Designing a nanobody against a thioredoxin-like protein

A cysteine, the first of the pair in a CxxC motif, sits at one edge of this site, which spans several loops and a short helix. The target is a thioredoxin-like fold domain-containing protein, possibly just one domain of it.

Target: MTNIKILTMPGCAHCPEAKELAFKMKEEMPDLMVEVIDVSKHPEVAVQYQLMSAPGIVVNDKLEWAGGVPKENDLREKLKSY

Starting nanobody: QVQLQESGGGLVQAGGSLRLSCAASGSDFKFFMMGWYRQAPGKLRELVAAIIYSGRAGYADSVKGRFTISRDNAKNTVYLQMNSLKAEDTAVYYCNAIESEDDETWPYWGQGTQVTVSS

A model of the two together, with the target as the first chain:
Amino acid sequence: MTNIKILTMPGCAHCPEAKELAFKMKEEMPDLMVEVIDVSKHPEVAVQYQLMSAPGIVVNDKLEWAGGVPKENDLREKLKSY
Amino acid sequence: QVQLQESGGGLVQAGGSLRLSCAASGSDFKFFMMGWYRQAPGKLRELVAAIIYSGRAGYADSVKGRFTISRDNAKNTVYLQMNSLKAEDTAVYYCNAIESEDDETWPYWGQGTQVTVSS
Repeated sequence: MTNIKILTMPGCAHCPEAKELAFKMKEEMPDLMVEVIDVSKHPEVAVQYQLMSAPGIVVNDKLEWAGGVPKENDLREKLKSY
Repeated sequence: QVQLQESGGGLVQAGGSLRLSCAASGSDFKFFMMGWYRQAPGKLRELVAAIIYSGRAGYADSVKGRFTISRDNAKNTVYLQMNSLKAEDTAVYYCNAIESEDDETWPYWGQGTQVTVSS
């Protein structure tokens, strides 16, 4: 089972796009687990994943992207590789 | 524009303590998440502690129980109390502030303050 976490912050310009992309992937892959975590309320999560810039995109407990949003196909390929 | 100034580093014996300070100026940082990072020579930066305005904090496993991050919101200052220091804590320590704005998450870094733990 593949899990994705979108690590967000208030006022993060690219965070809405990251969330939208994750939910689009869930529509394509119904078994995908999607979580959205506001790290400004959960500093322990930012430390856990060593998040340096939002948005953070965590796939199966590995931070794969930070500070930007991947191309849709790159995310799809990463998710399908599990 | 936020300005960050770290202080409090130095040479200390293993088992000793240091308190780092990070003064932020330029804007009200009540919406900031503040973090302390460290970088030893030849290593990647490590986020060791983070704190939000309410005072809730997170810590890396390598420092839990030894380091305490705190903030004085009236002074726009964040502290890192480092106890039971070990040789592996030797690094340049950087303060970072996050502000809620476009493309500037984690953009503010100071010059750092050197912490050297002799064993």

The structures are models, so every effect on binding is a prediction, not a measurement. Numbering runs sequentially along each chain rather than following an antibody scheme. Each step mutates the incumbent, the best binder so far.

Step 1. Q: Binder G58 in CDR2 grazes target P43, E44 and V47. In CDR3, S100 brushes target P10 and G11, D102 meets A13, and W106 covers L51, M52 and S53. How does G58F+S100D+D102S+W106E affect recognition? A: Predicted recognition suffers greatly, and the starting design stays. No reliable pose emerges. Replacing a large aromatic with a charge beside hydrophobic residues may be costly, but no mutation is isolated.

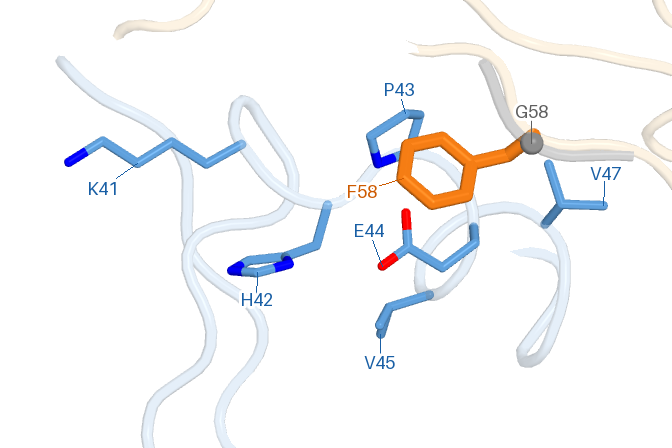
G58F is overlaid on the earlier pose near target P43, E44 and V47, with the old residue gray, the new orange and the target blue. These views use one predicted model apiece and draw its polar contacts as dashes; the discussion ignores those that don't recur across predictions.

Step 2. Q: Binder I52 rests against target S40 and P43, R56 against P43, and I98 against M9, while T105 has no lasting contact. Would I52Q+R56T+I98K+T105S mature affinity? A: No, predicted affinity erodes sharply, and the set is dropped. The complex cannot be modelled with confidence, perhaps because two hydrophobic contact residues become polar or charged.

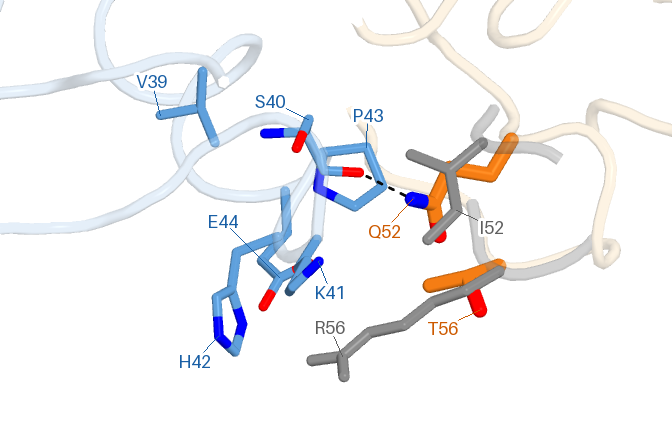
I52Q and R56T appear with target V39 through E44.

Step 3. Q: Would T105L alone, at that unengaged CDR3 position, strengthen the binder's grip? A: No, the modelled grip weakens, so the start remains the incumbent. The leucine does reach target M9 and C12, a gain that leaves the decline unexplained.

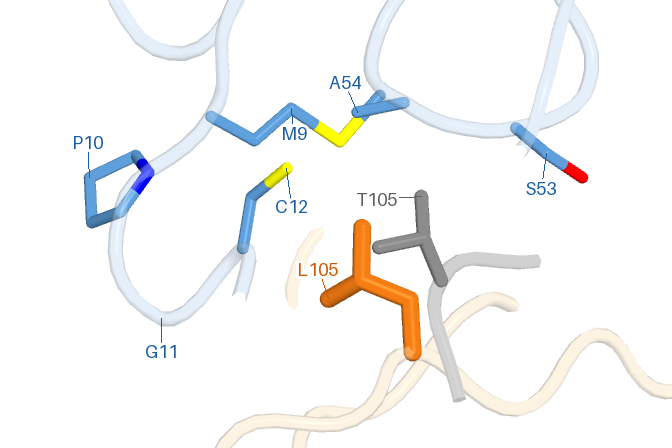
T105L appears with target M9 through C12, S53 and A54.

Step 4. Q: In the binder's CDR3, S100 skims target P10 and G11, while E104, T105 and P107 hold no stable contacts. What is expected of S100N+E104N+T105L+P107Y? A: Binding likely improves, and all four carry forward. N100 settles against target P10, N104 grazes G11, and L105 covers M9, G11 and C12. Y107 lies against target S53 and hydrogen-bonds to the A54 backbone. Binder F32 gains target M9, while binder M33 loses P43. Since T105L alone hurts, the benefit presumably depends on its companions.

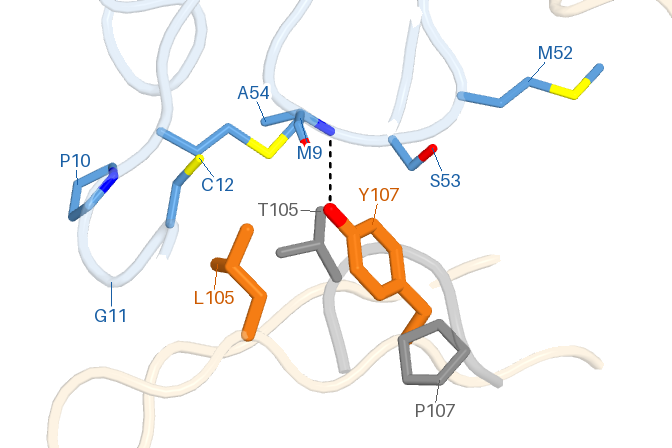
T105L and P107Y appear near target M9, C12, S53 and A54, with the old binder overlaid on the new pose.

Step 5. Q: Binder A50, G58 and Y59 lightly touch the target helix around V47, and N100 leans on target P10. What does A50S+G58P+Y59F+N100G do to recognition? A: Predicted recognition suffers, and the incumbent stays. The pose shifts: S50 and F59 disengage, P58 grazes target E44, and G100 only brushes M9. Adding a proline and a glycine may alter the loops' preferred shapes.

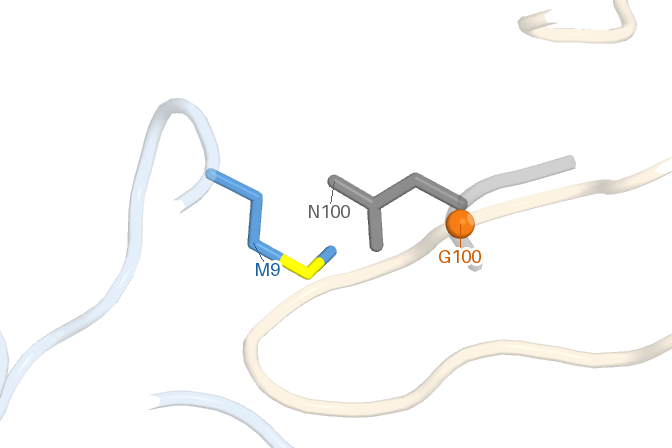
N100G appears beside target M9, with the old binder overlaid on the new pose.

Step 6. Q: In CDR1, binder F32 contacts target M9, P10 and S40, and M33 contacts V39. Binder A50 skims target P43 and V47, and Y107 engages S53 and A54. Is F32L+M33D+A50Y+Y107F affinity-maturing? A: No, computed affinity falls steeply, and nothing is kept. There is no trustworthy pose. A charge beside valine, crowding at position 50 and the lost tyrosine hydroxyl are all possible causes.

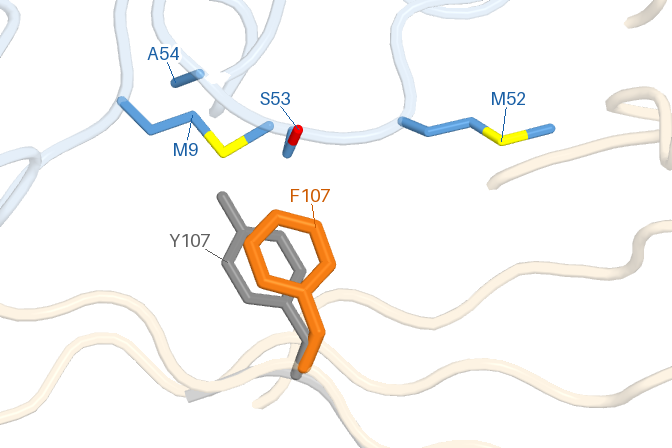
Y107F is overlaid on the earlier pose near target M9, M52, S53 and A54.

Step 7. Q: Binder I52 in CDR2 nestles against target S40, K41 and P43. Would I52F tighten the grip? A: No, the predicted grip is far weaker, and isoleucine stays. The binder can no longer be placed confidently. Both side chains are hydrophobic, so the ring's size or shape is probably the problem.

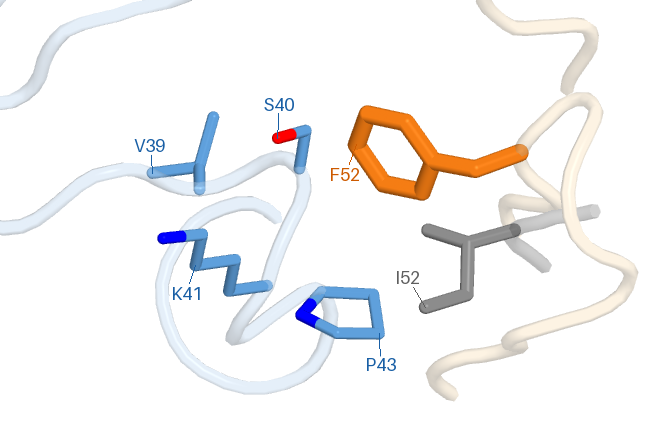
I52F appears with target V39, S40, K41 and P43.

Step 8. Q: Binder D28 and Y53 are unengaged, L105 covers target M9, G11 and C12, and Y107 holds S53 and A54. How should D28I+Y53R+L105T+Y107E compare with the incumbent? A: Binding is likely impaired, and the set is discarded. I28 and R53 remain unengaged. T105 hydrogen-bonds to the backbone of target P10 and G11, E107 merely brushes M52 and S53, and binder M33 loses target V39. The new hydrogen bonds apparently cannot offset the lost packing.

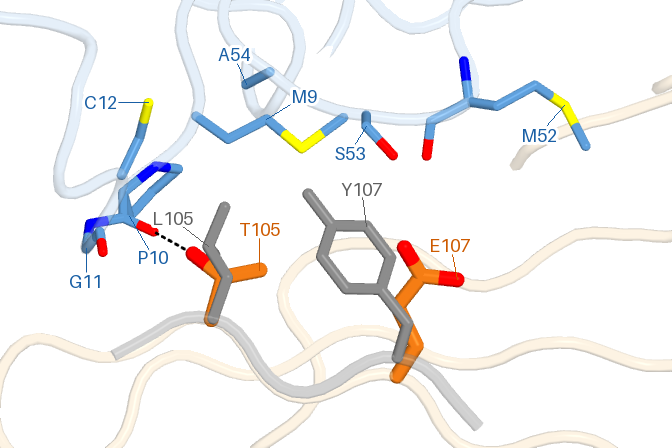
L105T and Y107E appear with target M9 through C12 and M52 through A54.

Step 9. Q: Binder Y59 in CDR2 just reaches target V47. How does Y59W affect recognition? A: Modelled recognition suffers, so tyrosine stays. The larger ring still only grazes V47. Binder M33 trades target V39 for P43, binder F32 loses P10, and binder R56 gains a hydrogen bond to H42. The bulk may nudge the binder without adding useful packing.

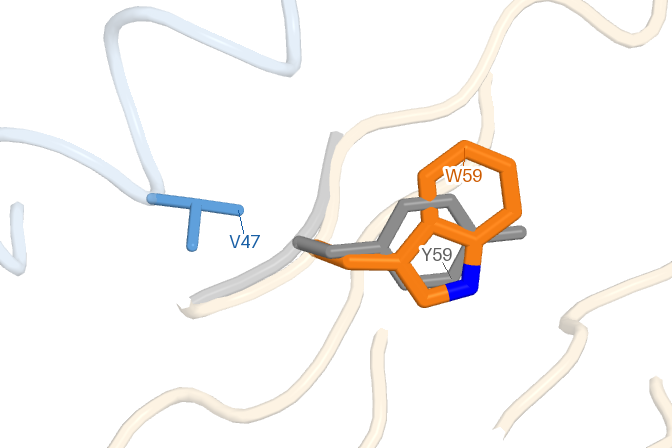
Y59W appears beside target V47.

Step 10. Q: Binder L105 lies across target M9, G11 and C12. Would L105F count as affinity maturation? A: No, predicted affinity erodes severely, and leucine stays. The ring keeps those contacts and adds target P10. Binder N100 swaps its packing against P10 for a hydrogen bond to that backbone, and binder M33 loses target V39. The ring may disturb the surrounding fit, though these shifts hardly explain so large a drop.

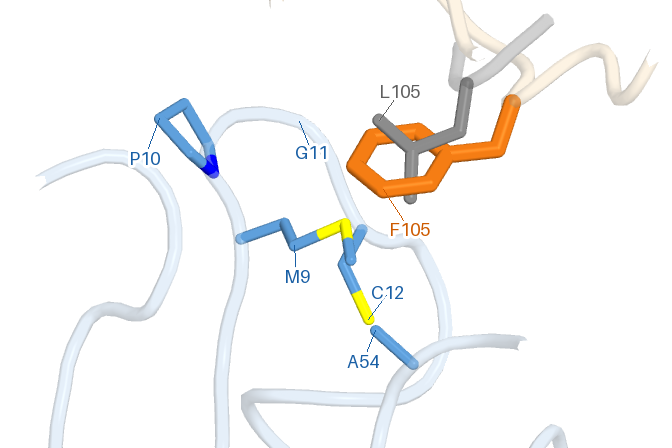
L105F appears with target M9 through C12 and A54.

Step 11. Q: Binder Y107 rests on target S53 and hydrogen-bonds to the A54 backbone. Would Y107T strengthen the grip? A: No, the computed grip loosens, and the incumbent holds. T107 loses steady contact, and binder L105 loses target C12, although binder M33 regains P43. Threonine has a hydroxyl but probably lacks the reach to use it.

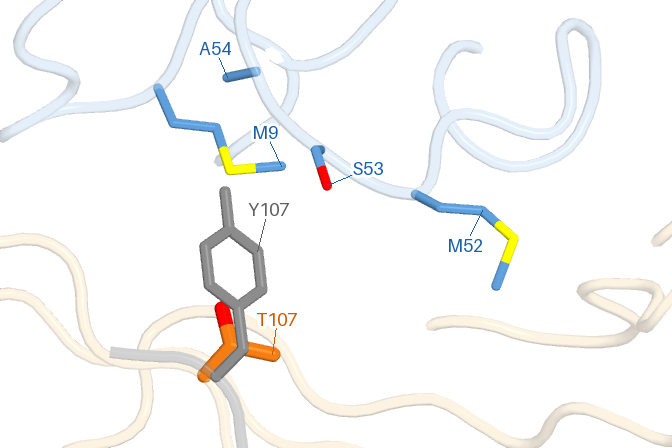
Y107T appears with target M9, M52, S53 and A54.

Step 12. Q: Binder F29 in CDR1 has no lasting contact with the target. What outcome is expected from F29E? A: Binding likely improves, making this the new incumbent. E29 is equally unengaged, but binder M33 recovers target P43. The effect may be indirect, through the shape of CDR1, and the contacts do not settle it.

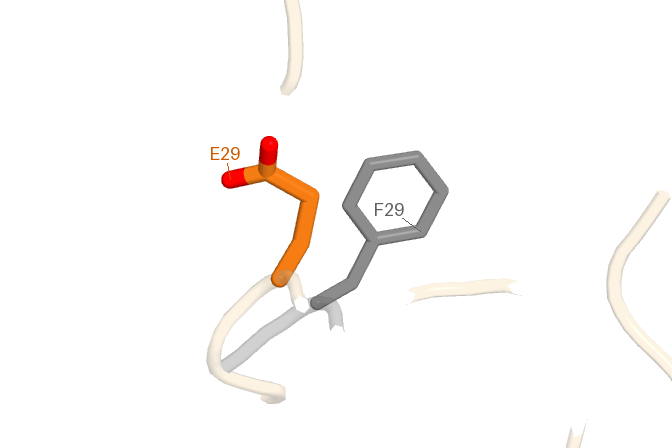
F29E appears with no target residue close enough to draw.

Step 13. Q: Binder F32 spans target M9, P10 and S40. What does F32I mean for recognition? A: Predicted recognition improves, and the mutation carries forward. I32 keeps only target M9, binder N100 loses its packing with P10, and binder M33 gains A46. The smaller hydrophobic side chain may let its neighbor sit better against the target helix.

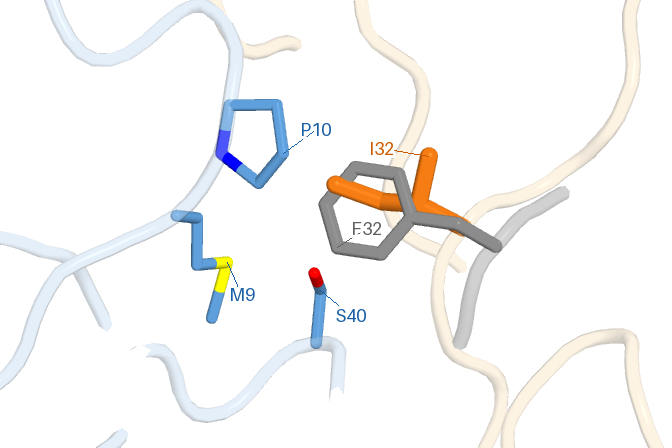
F32I appears with target M9, P10 and S40.

Step 14. Q: Binder K30 in CDR1 does not engage the target. Would K30R mature affinity? A: No, predicted affinity stays about flat, and lysine is retained. R30 is also unengaged, though binder R56 gains a hydrogen bond to target H42. Keeping the same charge away from the interface plausibly changes little.

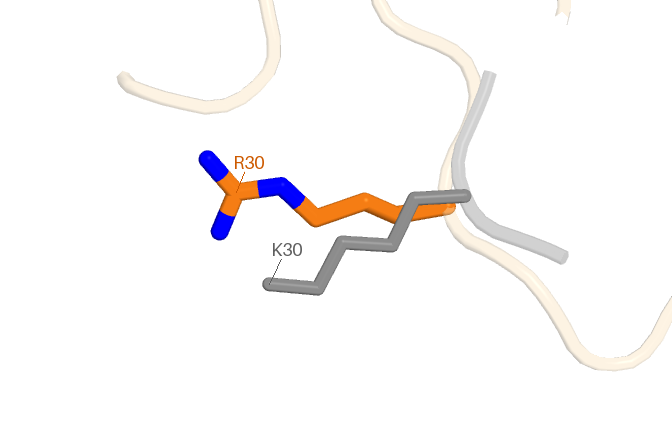
K30R appears with no target residue close enough to draw.

Step 15. Q: Binder Y107 still engages target S53 and A54. Would Y107I firm up the grip? A: No, the modelled grip weakens, and tyrosine stays. I107 forms no lasting contact, while binder N100 regains target P10 and binder M33 loses A46. As with threonine, a short branched side chain seems unable to bridge the gap.

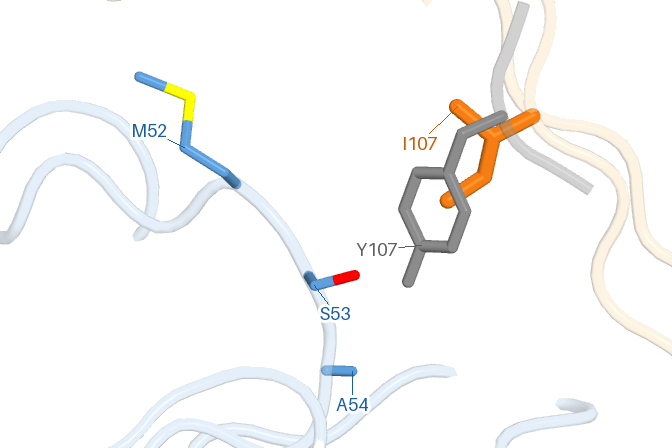
Y107I appears with target M52, S53 and A54.

Step 16. Q: Binder A50 skims target P43 and V47, A57 skims P43, Y59 skims V47, and N104 skims G11. What is expected of A50G+A57G+Y59E+N104S? A: Binding is likely impaired, and the incumbent stands. These light contacts all persist, and binder R56 gains a hydrogen bond to target H42. The contacts do not explain the loss, though two glycines could loosen CDR2.

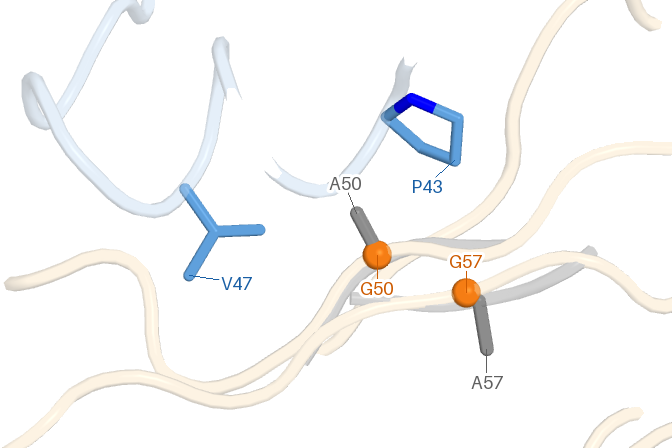
A50G and A57G appear with target P43 and V47.

The best design comes from step 13 and carries F29E+F32I+S100N+E104N+T105L+P107Y. It is predicted to bind far better than the start, with a confidently modelled interface.

Final nanobody: QVQLQESGGGLVQAGGSLRLSCAASGSDEKFIMMGWYRQAPGKLRELVAAIIYSGRAGYADSVKGRFTISRDNAKNTVYLQMNSLKAEDTAVYYCNAIENEDDNLWYYWGQGTQVTVSS

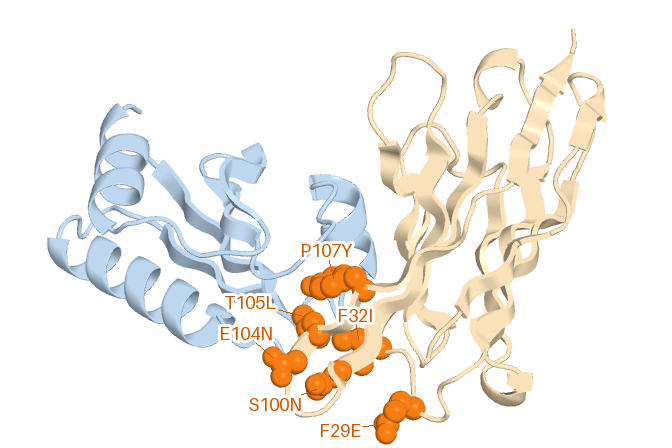
The final complex shows the target in pale blue, the binder in pale orange and the side chains changed from the start as orange spheres.

The predictions favor moderately sized hydrophobic side chains around target M9: binder I32, I98 and L105, the last also covering G11 and C12. They favor tyrosine at binder 107, long enough to rest on target S53 and hydrogen-bond to the A54 backbone. Glutamate is preferred to phenylalanine at binder 29, outside the interface.

Around the target helix, the favored design places M33 against V39, P43 and A46, and I52 against S40, K41 and P43. Binder R56 meets target P43 and forms a salt bridge with E44. In the framework, L47 contacts target V47 and makes a backbone hydrogen bond to Q50, while Y37 and W109 meet target M52.

The predictions disfavor phenylalanine at binder 52 or 105, tryptophan at 59, and short branched residues at 107. Charges replacing hydrophobic contacts also look risky, though they appear only in combinations. Overall, the models favor side chains that fit over those that simply touch more of the target.